Target, peptide deformylase from Bacillales: MAIRIIVKDPDPVLREPAMEVTKFNSNLKKLLKDMAETMYDADGVGLAAPQVGISKRVIVVDIGDENGLIEMVNPVIVEEEGEQLGPEGCLSIPNLNGDVMRSDRIVVKGQNSDGETFTVEAQGFLSRAFQHEVDHLNGILFTDLAESVYDISERQKKGGE

Starting design, a 63-residue minibinder: ESFRQELGKLLLREMRAERAEVRRREKAGELTEEEQAEAREILKERFEAVEELLELLGIPLRI

Predicted starting complex, target first:
């Protein structure tokens, strides 16, 4: 198990559409474990394979809730409902936050490390995390979608309306 | 690093640590089925409270 380097914007790999996984082998299992360990080391709640320089449709999500770590291969959002506006940050864009509109509830379908299909119904922050990670697989960063983007070290100036 | 980012990290680490202890006790056979269900509900309620706090304070977790 190894910590991998998290790629930072504007690295081109973050903008490539990621390739579908067709081989469910020991290399995939190692990638998933390394991604999870990398996410935990960085105090993140999600990670997509392009963020570690691997252009494959692989994500890990653990928002700290009772669901624990979710490892998903070839994820596809198959249902969306509602709206939520809320703050997002990204491990690949460490100095920025933004407010992003997302679906409130989704159903995401994908495969585990053995290629078995499963679904996750996600709402609220879990839904936000999945949508954020799936966007990475399509070369989309939260800054593309955000209604506002701000530098974490710079606070909004008061009176500057 | 902003103070709000550090608070977010702390909250996340504490939620994960609490879940890990519940899982350890489940694996060790220390919890009845009723106690397991109660522990999972507490984890869920704790996360919901933390999620509300993060939204109130505008603290994004890193995704």
């Amino acid at each position: 198990m190894a910590i991998r380097i998290i790629v930072k914007d504007p690295d081109p790999v973050l903008r490539e559409p990621a390739m579908e996984v067709t081989k469910f082998n020991s290399n995939l299992k190692k990638l998933l474990k390394d991604m999870a360990e990398t996410m935990y080391d960085a105090d993140g709640v999600g990670l997509a394979a392009p963020q570690v320089g691997i252009s494959k449709r692989v994500i890990v999500v653990d928002i700290g809730d009772e669901n624990g770590l979710i490892e998903m291969v070839n994820p596809v959002i198959v249902e969306e409902e509602g709206e939520q506006l809320g703050p997002e940050g990204c491990l690949s864009i460490p100095n920025l936050n933004g407010d992003v509109m997302r679906s409130d509830r989704i159903v995401v379908k994908g495969q585990n490390s053995d290629g078995e299909t499963f679904t996750v119904e996600a709402q609220g922050f879990l839904s936000r995390a999945f949508q954020h990670e799936v966007d990475h697989l399509n070369g989309i960063l939260f800054t593309d979608l955000a209604e506002s983007v701000y530098d974490i070290s710079e606070r909004q100036k008061k009176g500057g309306e | 690093e902003s103070f709000r980012q550090e608070l977010g990290k702390l909250l996340l680490r504490e939620m994960r640590a609490e879940r890990a202890e519940v899982r350890r006790r489940e694996k060790a056979g220390e919890l009845t089925e009723e106690e397991q269900a109660e522990a999972r509900e507490i984890l869920k309620e704790r996360f919901e409270a933390v999620e509300e706090l993060l939204e109130l304070l505008g603290i994004p977790l890193r995704i």

The site is a pocket lined by target V45, G89, L91, H132 and E133, with target F125 beside it and acidic loops carrying D43, D62, D65 and E66 along its rim. The binder sets two helices against the rim and F125, and threads its tail, positions 60 to 63, into the pocket. All structures and effects on binding described here are computed, not measured.

## Round 1: positions 9 and 16

Changing K to F at position 9 and R to E at position 16 is predicted to be very harmful. In the starting design, binder K9 rests against target D43, while binder R16 touches target Y40 and hydrogen-bonds to the backbone of G44 and D62. The variant cannot be placed reliably on the target. Losing positive charge and adding a carboxylate beside acidic loops is a plausible cause.

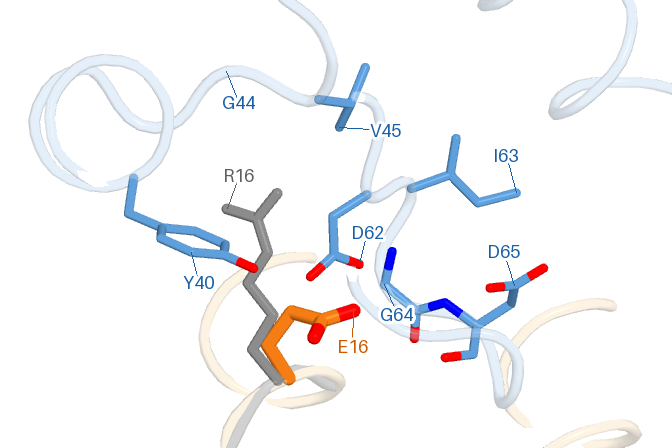
R to E at position 16, overlaid on the earlier pose near target Y40, G44 and D62, with the old side chain gray, the new one orange and target residues blue. The close-ups each come from a single predicted structure, whose polar contacts are dashed; the text counts only contacts that most of the models share.

## Round 2: positions 16 and 62

Together, R to Q at position 16 and R to L at position 62 are predicted to be harmful. Binder L62 keeps the backbone hydrogen bond to target V45 but loses the arginine's bonds to target N97 and the backbone of C90, I93 and P94. The binder also shifts: its Q16 moves to target D43, its R19 takes over the former partners of R16, and its K9, L12 and R13 lose their contacts. Either change could be responsible.

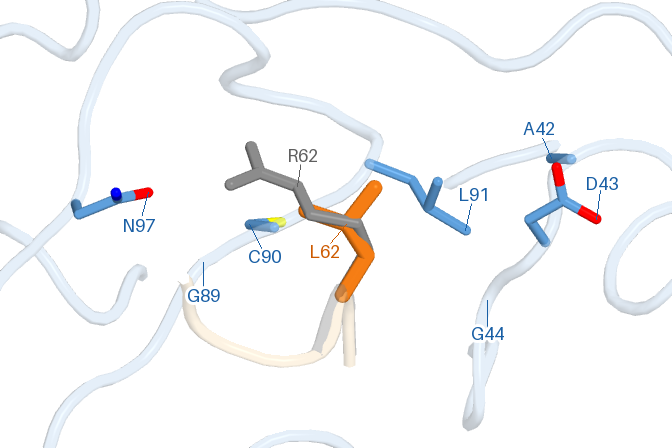
R to L at position 62, near target G89, C90, L91 and N97.

## Round 3: position 16

R to H at position 16 is predicted to be harmless but brings no gain, so the starting design remains the current lead. The binder shifts much as in round 2, with H16 meeting target D43 and binder R19 filling in at target Y40, G44 and D62. That compensation may explain the tolerance, and it hints that the shift alone does not account for round 2.

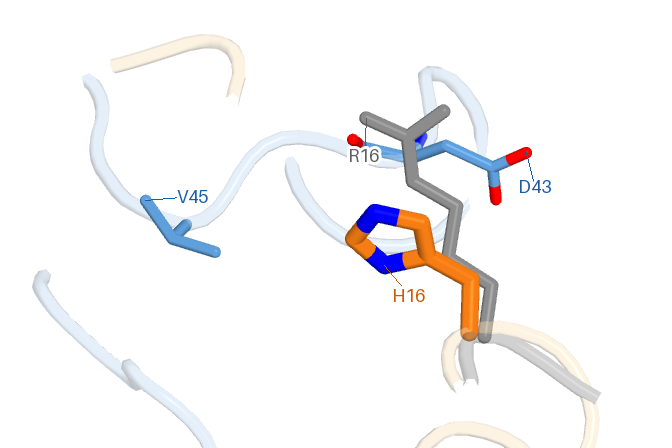
R to H at position 16, with the old binder overlaid on the new pose near target D43 and V45.

## Round 4: position 47

In the second helix, F to M at position 47 is predicted to be harmful. The phenylalanine lies against target I63 and D65, whereas the methionine touches G64. The binder shifts, and its K9, L12 and R13 lose their hold on target D43 and V45. A broad, rigid ring may brace this loop better than a flexible chain.

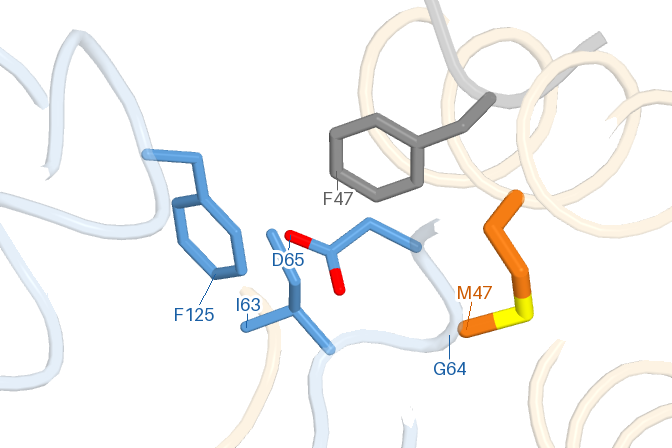
F to M at position 47, beside target I63, G64, D65 and F125.

## Round 5: position 16

On its own, R to E at position 16 is predicted to be very harmful. No dependable bound arrangement emerges, so this change is enough to reproduce the result of round 1. Glutamate cannot donate the arginine's hydrogen bonds to the backbone of target G44 and D62, and nearby acidic residues probably repel it. Since histidine is tolerated, the negative charge seems to matter more than the loss of arginine.

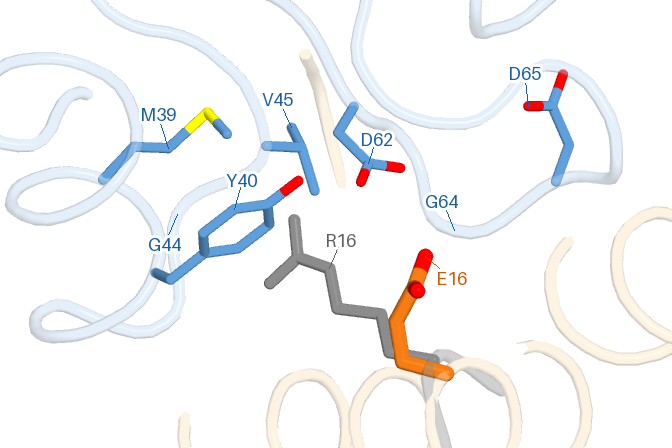
R to E at position 16, overlaid on the earlier pose near target Y40, G44, D62 and D65.

## Round 6: position 63

At the binder's C-terminus, I to H at position 63 is predicted to be helpful, and the variant becomes the current lead. Like isoleucine, histidine sits against target V45, A129 and H132 and keeps backbone hydrogen bonds with G89 and L91. It adds a hydrogen bond to target E133, and its backbone now bonds to target Q51. A polar ring probably suits this partly polar pocket better than a hydrocarbon. Elsewhere, binder E55 gains contact with target F125, and binder R62 leaves target P94.

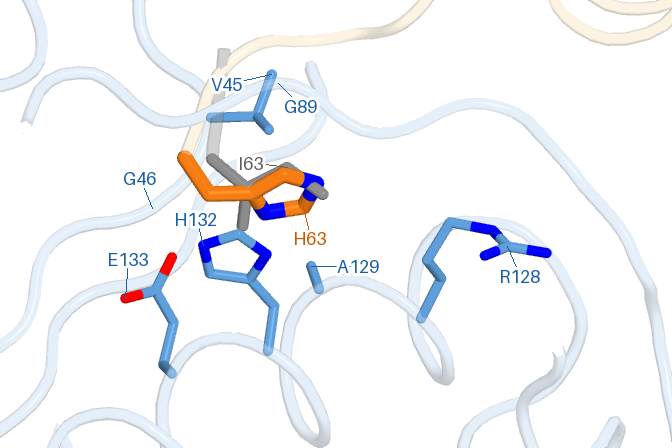
I to H at position 63, among target V45, A129, H132 and E133.

## Round 7: positions 51 and 62

Pairing E to Q at position 51 with R to M at position 62 is predicted to be harmless, and the current lead stands. Binder Q51 still touches target F125 but loses the hydrogen bond to its backbone. Binder M62 keeps the backbone bond to target V45 and lies along G89, C90 and L91. A long, flexible chain may be able to stand in for arginine here, although the two changes could offset each other.

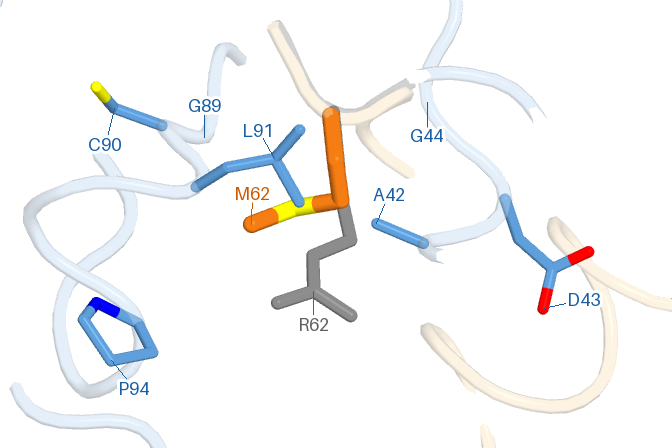
R to M at position 62, near target G89, C90, L91 and P94.

## Round 8: positions 43 and 62

The combination of L to V at position 43 and R to H at position 62 is predicted to be harmful. Binder V43 settles against target E66, which the leucine only grazes. Binder H62 has the same partners as the methionine of round 7, including the backbone bond to target V45. These contacts do not explain the decline, and neither change is tested alone.

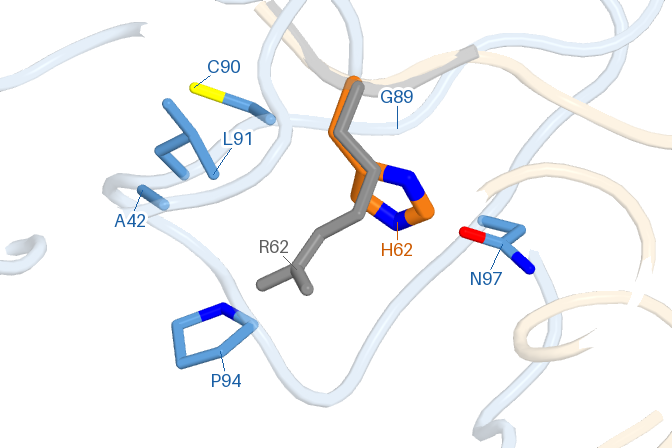
R to H at position 62, near target G89, C90, L91 and N97.

## Round 9: position 60

P to M at position 60 is predicted to be harmful. Both residues contact target P87, E88 and N97, so the differences lie elsewhere. Binder L54 and E55 leave target F125 and binder Q5 leaves target I152, although binder R16 gains a salt bridge to target D62. Proline's constrained backbone may help orient the helices relative to the tail.

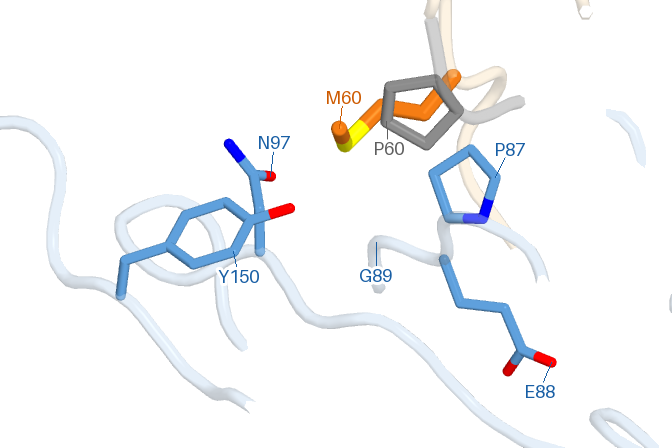
P to M at position 60, beside target P87, E88 and N97.

## Round 10: positions 1 and 13

Two charge reversals, E to K at position 1 and R to E at position 13, are together predicted to be very harmful. In the current lead, binder E1 touches target I152 and binder R13 forms a salt bridge with target D43. The variant has no trustworthy placement. Repulsion between E13 and that aspartate would echo round 5, but a contribution from position 1 cannot be excluded.

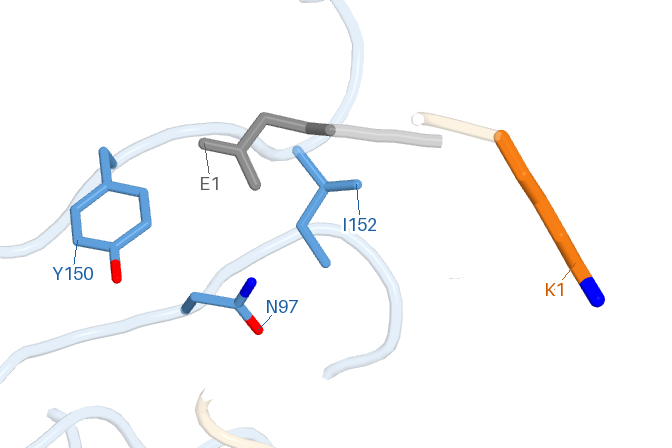
E to K at position 1, overlaid on the earlier pose near target N97, Y150 and I152.

## Round 11: positions 12 and 55

Changing L to V at position 12 and E to R at position 55 is predicted to be helpful, and both join H63 in the current lead. Each position keeps its partner, target V45 for binder V12 and target F125 for binder R55. The gains appear elsewhere: binder M15 reaches target G64, binder R16 forms a salt bridge with target D62, and binder R62 returns to target P94. The smaller valine may let the first helix settle closer, and the added positive charge may suit the acidic site, but the credit cannot be divided.

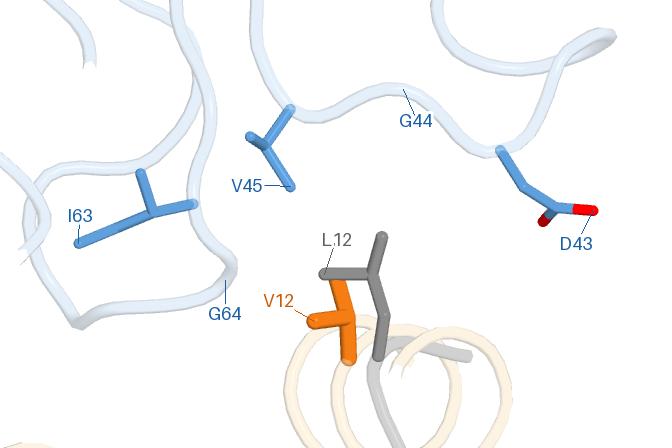
L to V at position 12, near target D43, V45, I63 and G64.

## Round 12: position 45

E to R at position 45 is predicted to be harmless and is not carried forward. Neither residue makes lasting contact with the target from this spot on the second helix. Extra positive charge apparently does little away from the interface.

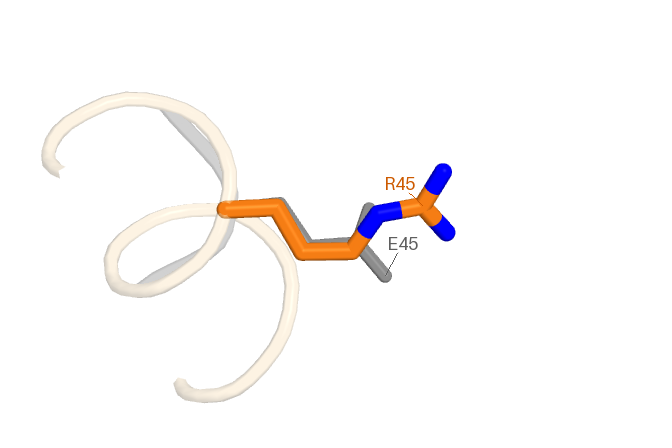
E to R at position 45, with no target residue close enough to be drawn.

## Round 13: position 61

In the tail, L to F at position 61 is predicted to be harmful. Phenylalanine keeps the leucine's contacts with target V45 and F125 and its backbone bond to G89, and it also reaches target I63. Next door, however, binder R62 loses its hydrogen bond to the backbone of target I93 and its contact with P94. The larger ring may gain its contact at the expense of the tail's overall fit.

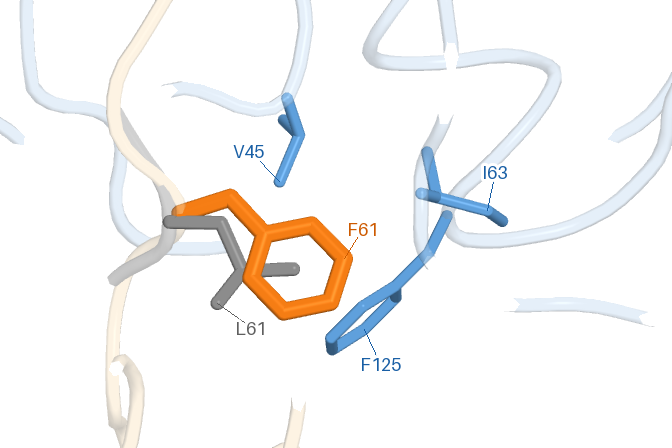
L to F at position 61, among target V45, I63 and F125.

## Round 14: position 12

V to I at position 12 is predicted to be harmless, with no advantage, so valine stays. Isoleucine contacts target I63 in place of V45. Trading one hydrophobic neighbor for another appears to be an even exchange for these β-branched side chains.

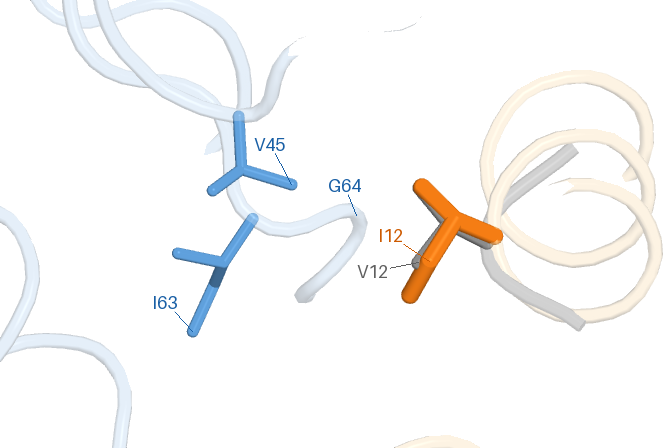
V to I at position 12, near target V45, I63 and G64.

## Round 15: positions 16 and 19

Changing R to Q at both position 16 and position 19 is predicted to be harmful. Binder Q16 still touches target Y40 and bonds to the backbone of G44 and D62, while binder Q19 lies against target E66 and G68 without the arginine's bond to the D65 backbone. Neither can form a salt bridge with target D62, and binder R62 also lets go of target I93 and P94. Neutral hydrogen-bond donors seem unable to replace the pair's positive charge.

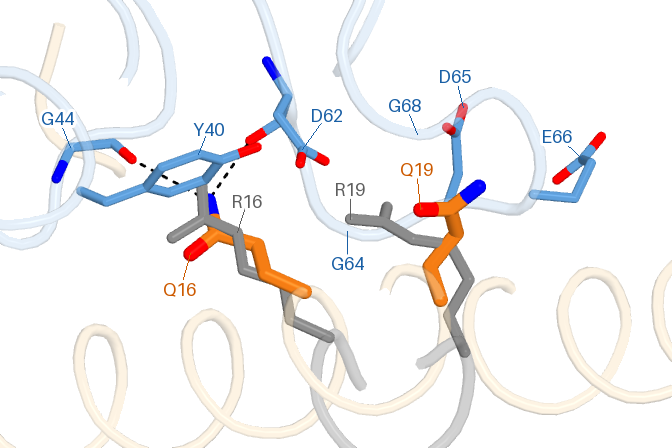
R to Q at positions 16 and 19, near target Y40, G44, D62, D65 and E66.

## Round 16: positions 12 and 61

Together, V to L at position 12 and L to F at position 61 are predicted to be very harmful. Binder L12 finds no stable partner, and binder F61 loses the backbone bond to target G89. The binder shifts, pulling its K9 and R13 off target D43 and its M15 off target G64. The penalty exceeds that of F61 alone in round 13, suggesting that valine suits position 12 better than leucine, at least alongside the bulkier tail.

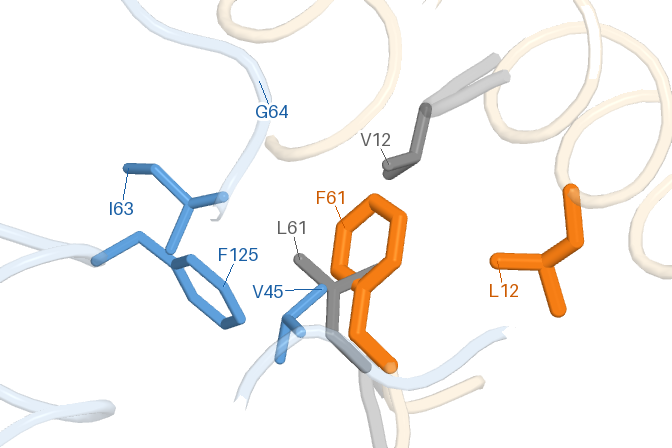
V to L at position 12 and L to F at position 61, near target V45, I63, G64 and F125.

## Round 17: positions 3 and 44

The pair F to P at position 3 and K to R at position 44 is predicted to be harmless, leaving the current lead in place. Position 3 has no persistent target contact either way. Binder R44 adds a salt bridge to target E66, which the lysine merely touches, and binder S2 gains contact with target Q156. The bridge may be too exposed to add much, or the proline may offset it.

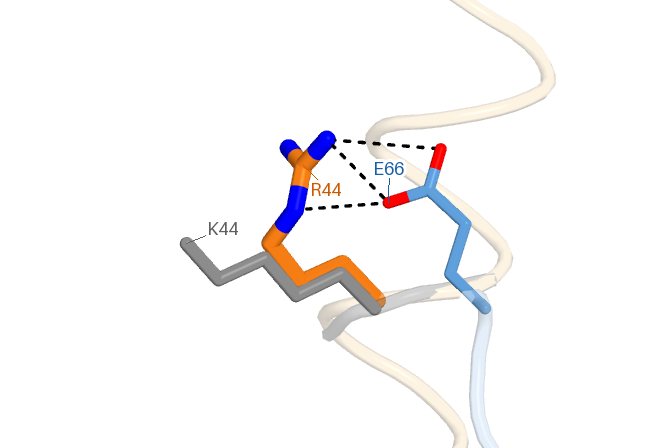
K to R at position 44, beside target E66.

## The resulting design

The best design comes from round 11 and is predicted to bind far better than the start. It carries L to V at position 12, E to R at position 55 and I to H at position 63.

Final sequence: ESFRQELGKLLVREMRAERAEVRRREKAGELTEEEQAEAREILKERFEAVEELLRLLGIPLRH

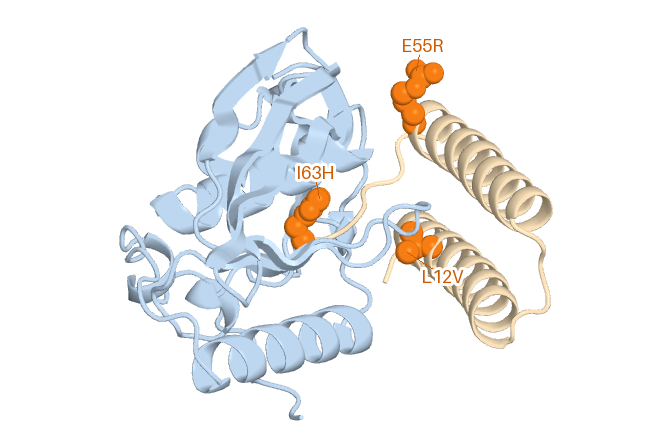
The whole final complex, with the target pale blue, the binder pale orange and the changed side chains V12, R55 and H63 as orange spheres.

## What the target wants

In the pocket, the predictions favor a tail whose backbone hydrogen-bonds to target V45, G89 and L91, ending in a histidine at position 63 that reaches target E133. They prefer proline to methionine at position 60 and leucine to phenylalanine at position 61. Arginine serves at position 62, and paired changes suggest that methionine is a safer substitute than leucine or histidine.

Along the rim, they favor positive residues at binder positions 13, 16 and 19, facing target D43 and D62, although histidine is tolerated at 16. They also favor valine or isoleucine at position 12 and phenylalanine at 47. Binder E51, L54 and R55 cover target F125, with R55 supported only in combination with V12.

The changes to avoid are negative charge facing the acidic loops, neutralizing positions 16 and 19 together, and extra bulk at position 61, especially with leucine at 12.